# Nanobody mutations against ferrous iron transport protein A from Myxococcia

Target: MTVRLVDCRKGDRVRIVRLDAGHGASLQLIHLGLDVGHTVEVLQRSPLHGPVLVSHDGTEVAIGHGLAEKILVEKE

Starting nanobody, numbered sequentially along the chain: QVQLQESGGGLVQAGGSLRLSCKASGILSSFDYLTWYRQAPGKERELVALINSRGIANTVDSVKGRFTISRDNVQNTVYLEMNNLKPEDTAVYYCNAQRDDSVPAYWGQGTQVTVSS

Structure prediction before any mutation:
Amino acid sequence: MTVRLVDCRKGDRVRIVRLDAGHGASLQLIHLGLDVGHTVEVLQRSPLHGPVLVSHDGTEVAIGHGLAEKILVEKE
Amino acid sequence: QVQLQESGGGLVQAGGSLRLSCKASGILSSFDYLTWYRQAPGKERELVALINSRGIANTVDSVKGRFTISRDNVQNTVYLEMNNLKPEDTAVYYCNAQRDDSVPAYWGQGTQVTVSS
Repeated sequence: MTVRLVDCRKGDRVRIVRLDAGHGASLQLIHLGLDVGHTVEVLQRSPLHGPVLVSHDGTEVAIGHGLAEKILVEKE
Repeated sequence: QVQLQESGGGLVQAGGSLRLSCKASGILSSFDYLTWYRQAPGKERELVALINSRGIANTVDSVKGRFTISRDNVQNTVYLEMNNLKPEDTAVYYCNAQRDDSVPAYWGQGTQVTVSS
């Protein structure tokens, strides 16, 4: 089942299945290793529709809420 | 393009107070979220407080009522007022500036806060 990254909860391990973001934002995500097929762990959701903090290969990345709405994932 | 520099950390006794500052080299009003995170030894970095572009602020439950985030767009500075400090608040504190539609913002060098019992 495909869901948006913003709808995941702390502790979820999810695989990126689609990036609906614009070209520049998608390239920045790919440079951080956040590309289709990669798995991340959701570490924290912020209040007030703030950033989503994820972990990829031990690296913590804060993703803006609007961008995270455009990252589609499947739970593993 | 934007550089963030935290300051104001130090050693303080439990029950004491500190005010952290985060000076930006760019225009803070261009960011959607300004946040303070902290990281204790052996633990993951965690959100402490955030303030959005409309000035609406939130703090996590563990520091609610004790910590206050604020911003000064003229001075391009974010503050974290920390009161009634506890040993559990000991950590390196990082400020962060984030746009809603972009990839991760720069993490500053951090400022150490140590609360002795």

All structures, and all gains, losses and neutral effects, are computed rather than measured.

## Round 1

The binder is changed by D101H/P104N, and binding is predicted to improve. In CDR3, Pro104 lay against target Ala62, whereas Asn104 forms a backbone hydrogen bond with it, plausibly using the amide hydrogen that proline lacks. Asp101 only grazed target Ala25 and Leu67; His101 rests on Gly66. Binder Ala105 gains contact with target Leu32 and Val61, although binder Asp100 loses its hydrogen bond to target His65. This variant becomes the incumbent.

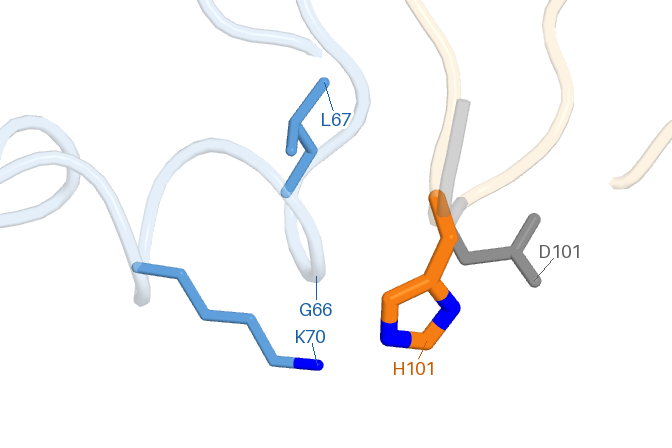
D101H near target Gly66, Leu67 and Lys70, with the old side chain gray, the new one orange and target residues blue. Throughout, dashed lines are the polar contacts of just the one model drawn; the discussion ignores those that don't recur across predictions.

## Round 2

The Y33F/D100I variant is predicted to lose much of its affinity. In the incumbent, CDR1 Tyr33 hydrogen-bonds to the backbone of target His49 and covers His49, Gly50 and Pro51, while binder Asp100 hydrogen-bonds to target Gly66 and Leu67. Both replacements remove polar groups, but the variant cannot be placed reliably, so the cause is uncertain.

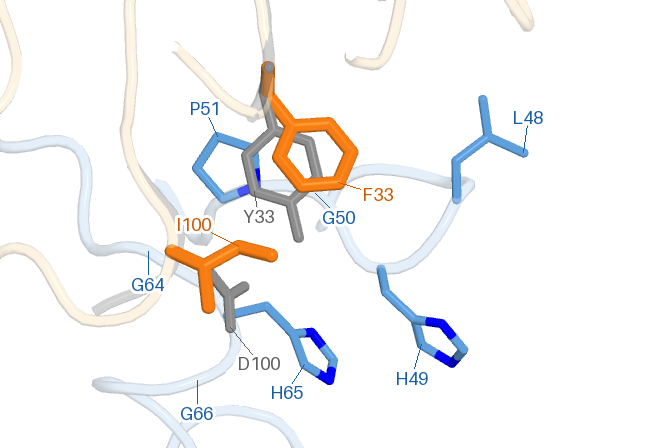
Y33F/D100I overlaid on the earlier pose, near target His49, Pro51 and Gly66.

## Round 3

Relative to the incumbent, Y33F/L50W/V103Q greatly weakens the modelled association. No dependable binding geometry emerges. Besides losing the Tyr33 hydroxyl, the binder gains bulk where CDR2 Leu50 met target Leu48, and a polar amide where Val103 met target Gln28, Leu29 and Leu32. Any of these could contribute.

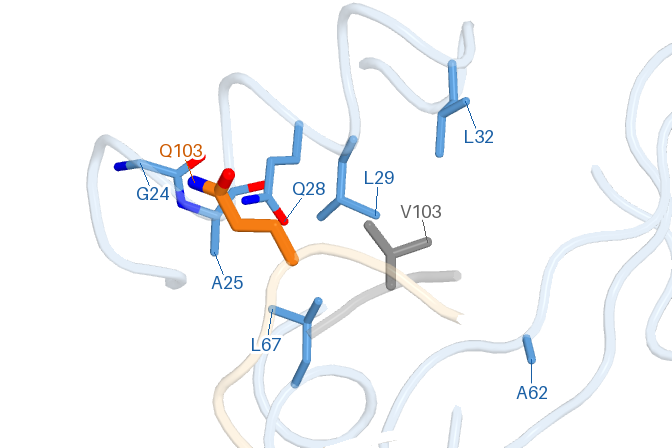
V103Q overlaid on the earlier pose, near target Gln28, Leu29 and Leu32.

## Round 4

The L50D/V103Q/A105G variant is expected to bind far less strongly than the incumbent. Its position on the target is unresolved. Each mutation plausibly erodes a hydrophobic contact: Asp50 brings charge toward target Leu48, Gln103 brings polarity toward Leu29 and Leu32, and Gly105 removes the methyl group that met Leu32 and Val61.

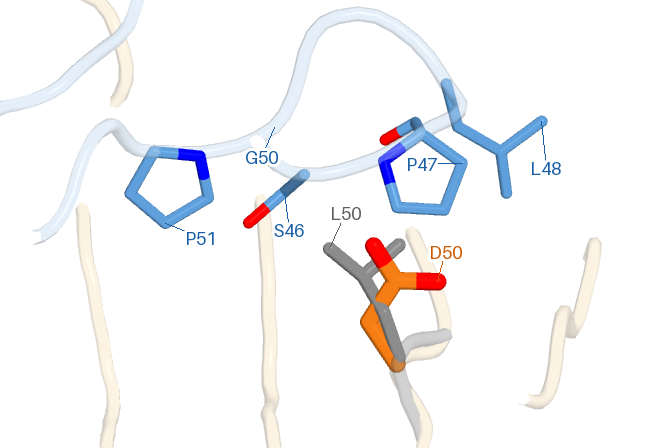
L50D overlaid on the earlier pose, near target Pro47 and Leu48.

## Round 5

With N96F/H101V/S102V, the predicted consequence is impaired binding. Phe96 presses against target Ala62, which Asn96 hardly reached. The backbone bond to target Gly64 passes from binder residue 102 to Val101, replacing the His101 contact with Gly66, and Val102 meets target Gln28, Leu29, Leu32 and Leu67. The binder shifts and Tyr33 loses target His49. This rearrangement may outweigh a new salt bridge from binder Glu44 to target Lys10.

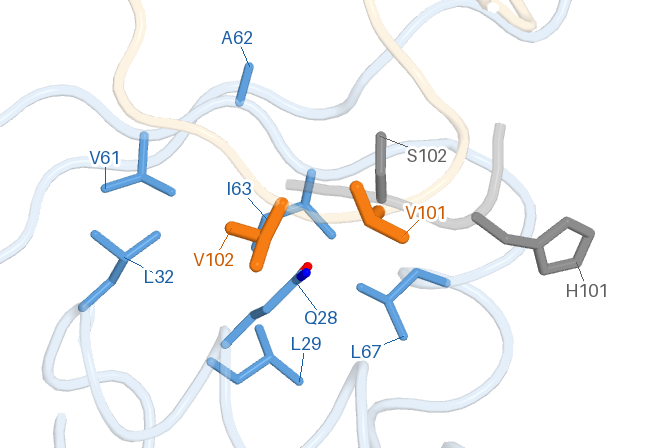
S102V and H101V near target Gln28, Leu29, Leu32 and Leu67.

## Round 6

The D100S/N104R variant is predicted to lose affinity sharply. Both positions hydrogen-bonded to the target backbone, Asp100 at Gly66 and Leu67, and Asn104 at Ala62. A long, charged arginine might disturb this close pairing, but no reliable complex is obtained to support that explanation.

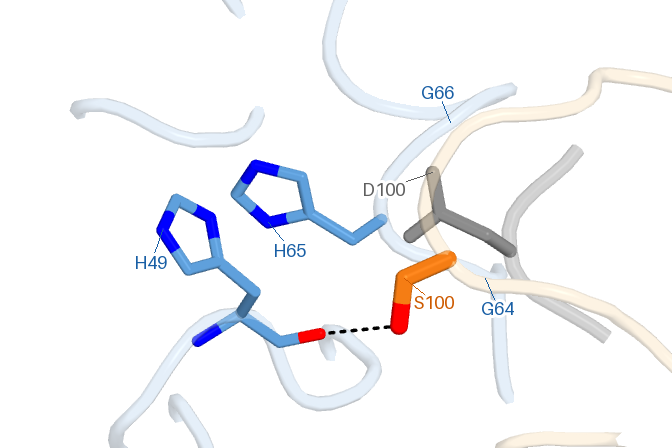
D100S near target Gly64, His65 and Gly66.

## Round 7

Compared with the incumbent, D100N/V103I weakens the computed association. Asn100 keeps the aspartate's hydrogen bonds and adds a backbone bond to target His65. Ile103 keeps the valine's contacts and also reaches target Val61 and Ile63. These added contacts do not explain the loss.

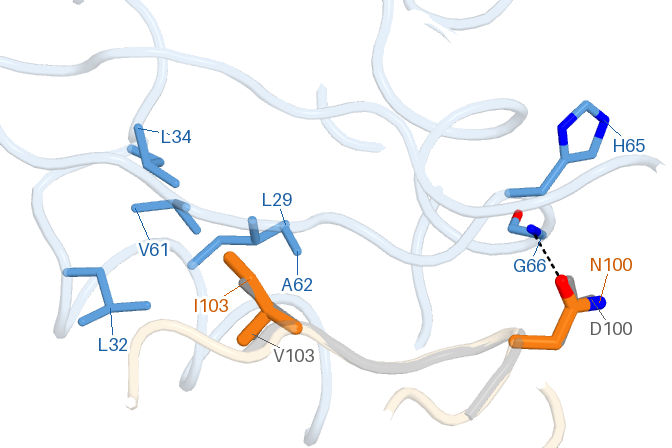
V103I and D100N near target Leu29, Leu32, Val61, His65 and Gly66.

## Round 8

The L50I/Q98L/S102T variant is modelled to bind more strongly than the incumbent. Ile50 extends the contact with target Leu48 to Pro47. Leu98 adds target Ile63 to the glutamine's contacts with Pro51, Ala62 and Gly64, a largely nonpolar surface that probably suits leucine. Thr102 keeps the backbone bond to target Gly64, and binder Asp100 regains its bond to target His65. The mutations are carried forward together, their separate contributions unknown.

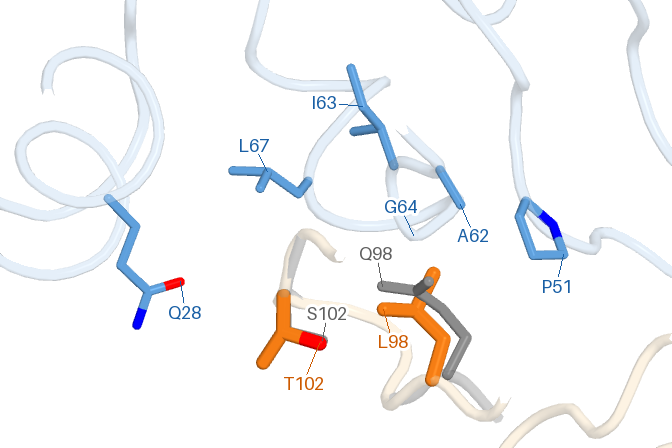
Q98L and S102T near target Pro51, Ala62, Ile63 and Gly64.

## Round 9

The mutations Y33W/D100Y/T102V bring a large predicted impairment. Trp33 hydrogen-bonds to the backbone of target Leu48 instead of His49 and additionally touches His65. Tyr100 lies against target His65 and Gly66, keeping backbone pairing but losing the aspartate's side-chain bonds. Val102 still bonds to target Gly64. Crowding of the two rings near target His65, or loss of the Thr102 hydroxyl, may be responsible.

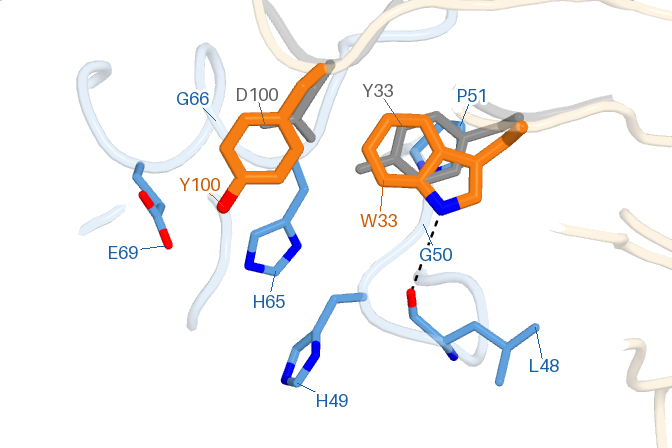
Y33W and D100Y near target Leu48, His49, His65 and Gly66.

## Round 10

The L98F/T102L variant is expected to lose affinity. Phe98 retains target Pro51 and Ala62 but loses Ile63 and Gly64, suggesting that the rigid ring fits less well than leucine. Leu102 preserves the backbone bond to target Gly64. Binder Asp100 and His101 lose their respective contacts with target His65 and Gly66, although binder Arg45 gains a salt bridge to target Glu60.

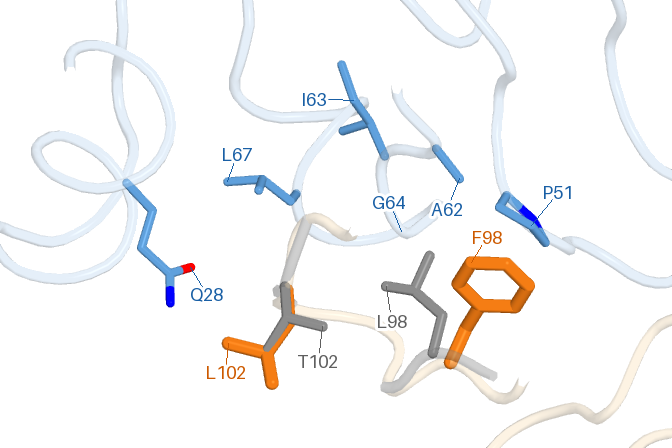
L98F and T102L near target Pro51, Ala62, Ile63 and Gly64.

## Round 11

Relative to the incumbent, Y33T/N58S leaves the predicted association essentially unchanged. Thr33 keeps only target Pro51 from the tyrosine's contacts, and binder Thr35 now also meets that proline, perhaps compensating. In CDR2, Ser58 touches target Pro47 and Leu48 as Asn58 did. The hydrogen bond to target His49 thus appears dispensable in this combination. The incumbent is retained.

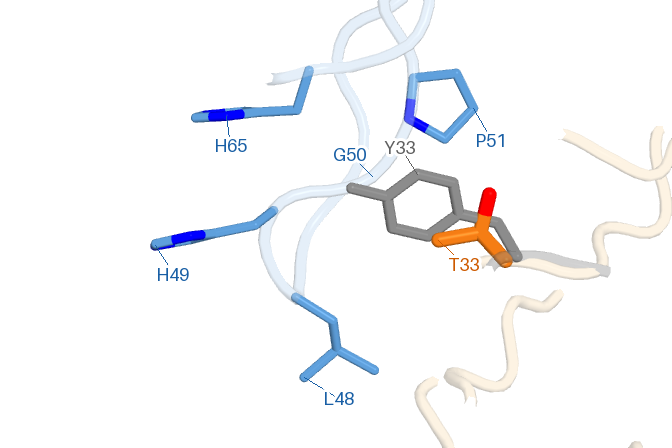
Y33T near target His49, Gly50 and Pro51.

## Round 12

The A57S/D100S variant is computed to bind about as strongly as the incumbent, which stays in place. Binder residue 57 only brushes target Leu48 in either form. Ser100 hydrogen-bonds to the backbone of target His65, Gly66 and Leu67, so a negative charge seems unnecessary here. This casts suspicion on N104R in round 6, although the background differs.

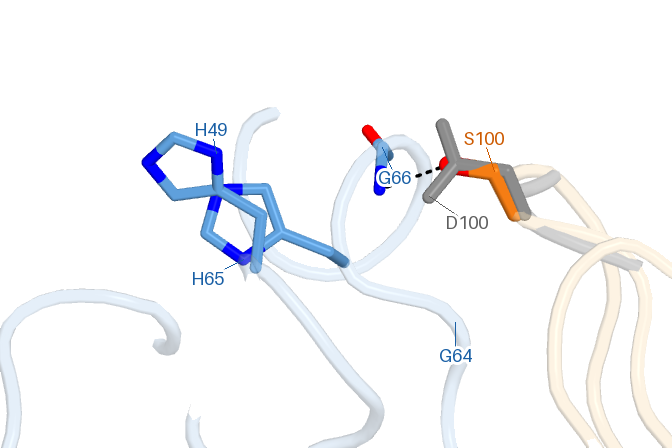
D100S beside target Gly64, His65 and Gly66.

## Round 13

The binder is changed by I56F/D100T, with no net effect predicted. Phe56 largely gives up the isoleucine's contact with target Leu48, while Thr100 bonds to target His65, Gly66 and Leu67 just as serine did. The CDR2 contact at position 56 therefore seems minor. Neither mutation is kept.

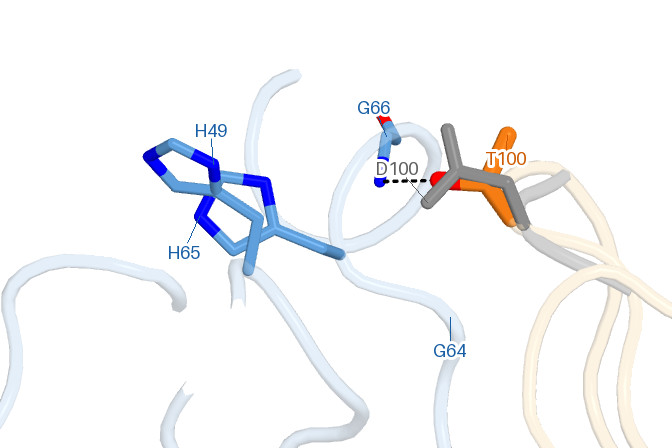
D100T near target Gly64, His65 and Gly66.

## Round 14

The D100Y/H101D variant is predicted to keep roughly the incumbent's affinity. Tyr100 again exchanges side-chain hydrogen bonds for contact with target His65 and Gly66 while preserving backbone pairing. Asp101 trades the histidine's contact with target Gly66 for a salt bridge to Lys70. Tyr100 can evidently be accommodated, so it is unlikely to account for round 9 alone. The incumbent stands.

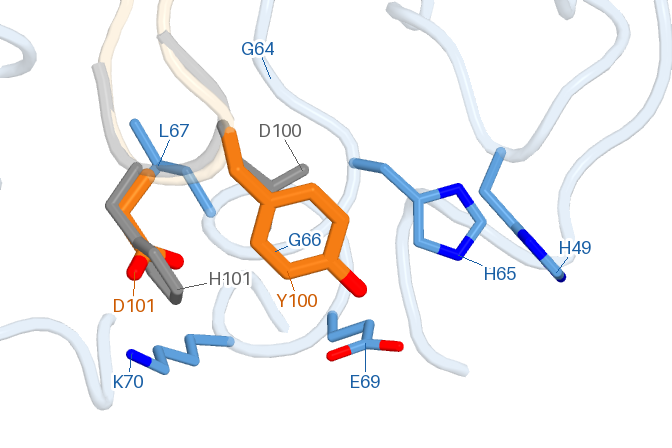
D100Y and H101D near target His65, Gly66 and Lys70.

## Round 15

Against the incumbent, Y33I/N52T greatly weakens the modelled association. The variant has no trustworthy placement. Ile33 cannot reproduce the tyrosine's hydrogen bond to target His49, but Thr33 also lacked it and was tolerated. Binder Asn52 made no stable target contact, so its replacement might act through CDR2 shape. The contacts leave the cause open.

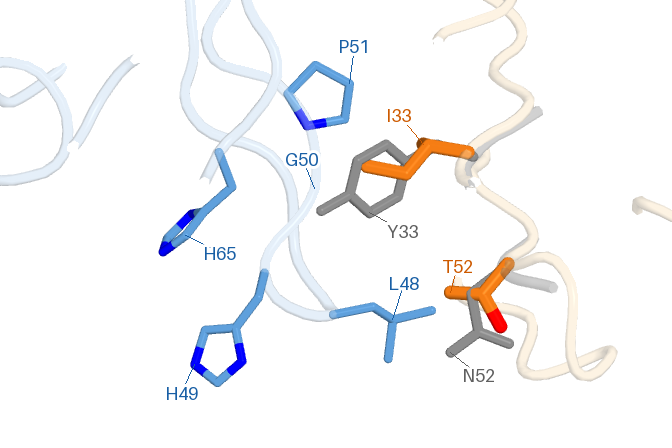
Y33I and N52T overlaid on the earlier pose, near target Leu48, His49 and Pro51.

## Round 16

The G55D/R99G variant is expected to bind more strongly than the incumbent. CDR2 residue 55 makes no lasting target contact before or after, and CDR3 residue 99 only skims target Gly64 in both forms. Framework Leu47 loses its packing against target Gln44. Contacts do not explain the gain; altered loop conformation or the more negative charge might. This variant becomes the incumbent.

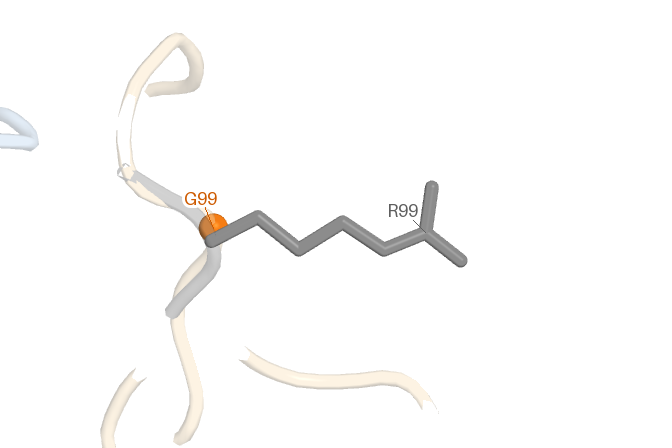
R99G, with no target residue close enough to be drawn.

## Round 17

Introducing I50F/A57I has no net effect on predicted binding. Phe50 moves from target Pro47 and Leu48 to Gly50 and Pro51, and Ile57 loses the alanine's faint contact with Leu48. Binder Tyr33, Ile56 and Asn58 each give up some packing, while binder Leu47 recovers target Gln44. The exchanges apparently balance, and the incumbent remains.

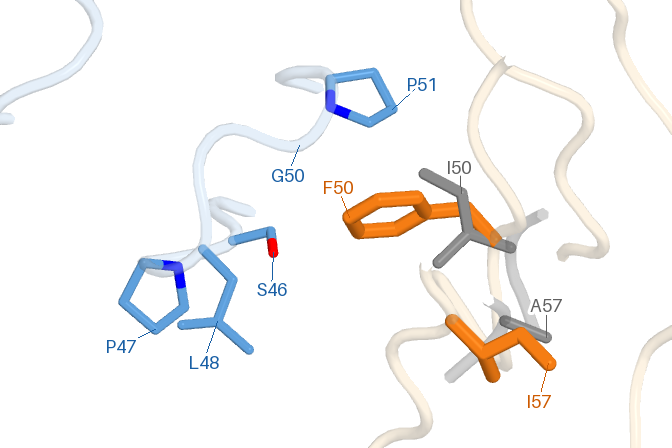
I50F and A57I near target Pro47, Leu48, Gly50 and Pro51.

## Round 18

The I56G/N58K variant is modelled to retain about the incumbent's affinity. Gly56 leaves target Leu48, and Lys58 keeps only a glancing contact where Asn58 met Pro47 and Leu48. New interactions may compensate, including a salt bridge from binder Arg45 to target Glu60 and a backbone hydrogen bond from binder Val103 to target Gln28. The pair is not adopted.

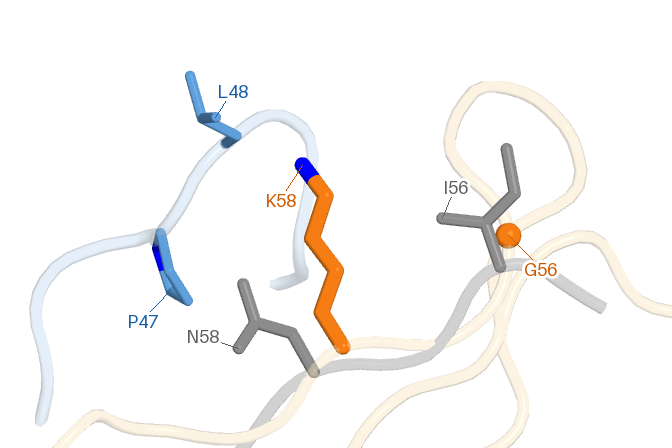
N58K and I56G near target Pro47 and Leu48.

## Round 19

Relative to the incumbent, I50W/N58D severely weakens the predicted association. Trp50 touches target Leu48 and Gly50 but loses Pro47, and Asp58 scarcely reaches Pro47 or Leu48. Binder Tyr33 and Ile56 lose packing against target His49 and Leu48, respectively. The large indole and nearby carboxylate may fit this mostly nonpolar loop poorly.

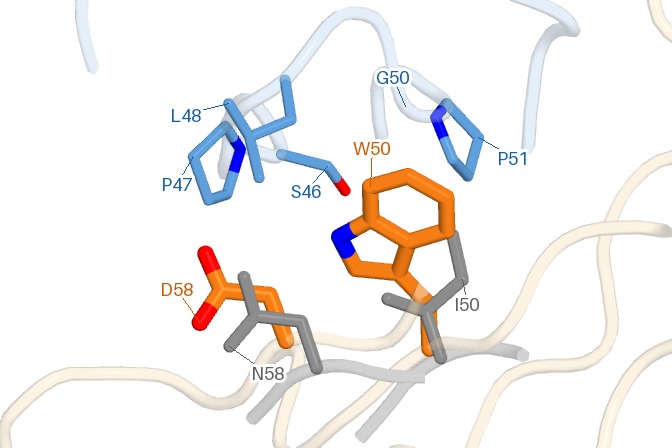
I50W and N58D near target Pro47, Leu48 and Gly50.

## Final design and target preferences

The best design is the round 16 variant, carrying L50I/G55D/Q98L/R99G/D101H/S102T/P104N. It is predicted to bind far better than the starting nanobody, with moderate confidence in the modelled interface.

Final sequence: QVQLQESGGGLVQAGGSLRLSCKASGILSSFDYLTWYRQAPGKERELVAIINSRDIANTVDSVKGRFTISRDNVQNTVYLEMNNLKPEDTAVYYCNALGDHTVNAYWGQGTQVTVSS

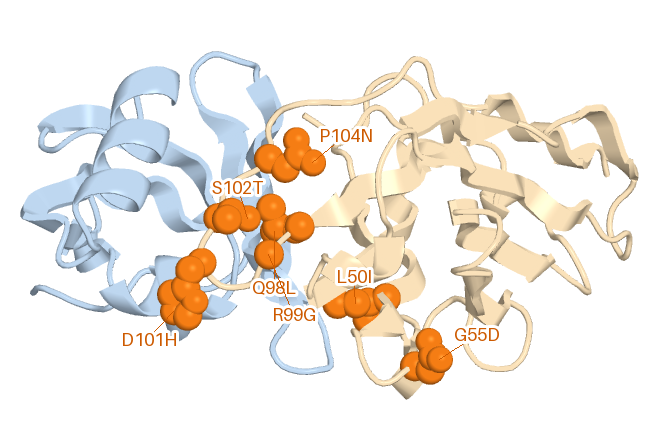
The final complex, with the target pale blue, the binder pale orange and side chains that differ from the start as orange spheres.

The predictions favor a CDR3 that pairs with the target backbone, binder residue 104 with Ala62, 102 with Gly64, and 100 with Gly66 and Leu67. Asparagine suits position 104, and serine or threonine suits 102. Position 100 accepts aspartate, serine, threonine or tyrosine in suitable combinations, and 101 accepts histidine or aspartate. Modest nonpolar side chains complete this site: Leu98 against target Pro51, Ala62 and Ile63, Val103 against Leu29 and Leu32, and Ala105 against Leu32 and Val61.

At the target loop from Pro47 to Pro51, the models favor binder Ile50 and Tyr33, though Phe50 and Thr33 were each tolerated in one combination. Binder positions 56 to 58 are more permissive. Framework Tyr37, Leu47 and Trp107, never varied, add contacts with target Leu53, Gln44 and Glu60.

Choices to avoid are tryptophan or aspartate at binder position 50; phenylalanine, isoleucine or tryptophan at 33; phenylalanine at 98; valine or leucine at 102; glutamine or isoleucine at 103; and arginine at 104. Each appeared only in variants predicted to bind less well, but always alongside other mutations, so these cautions remain provisional.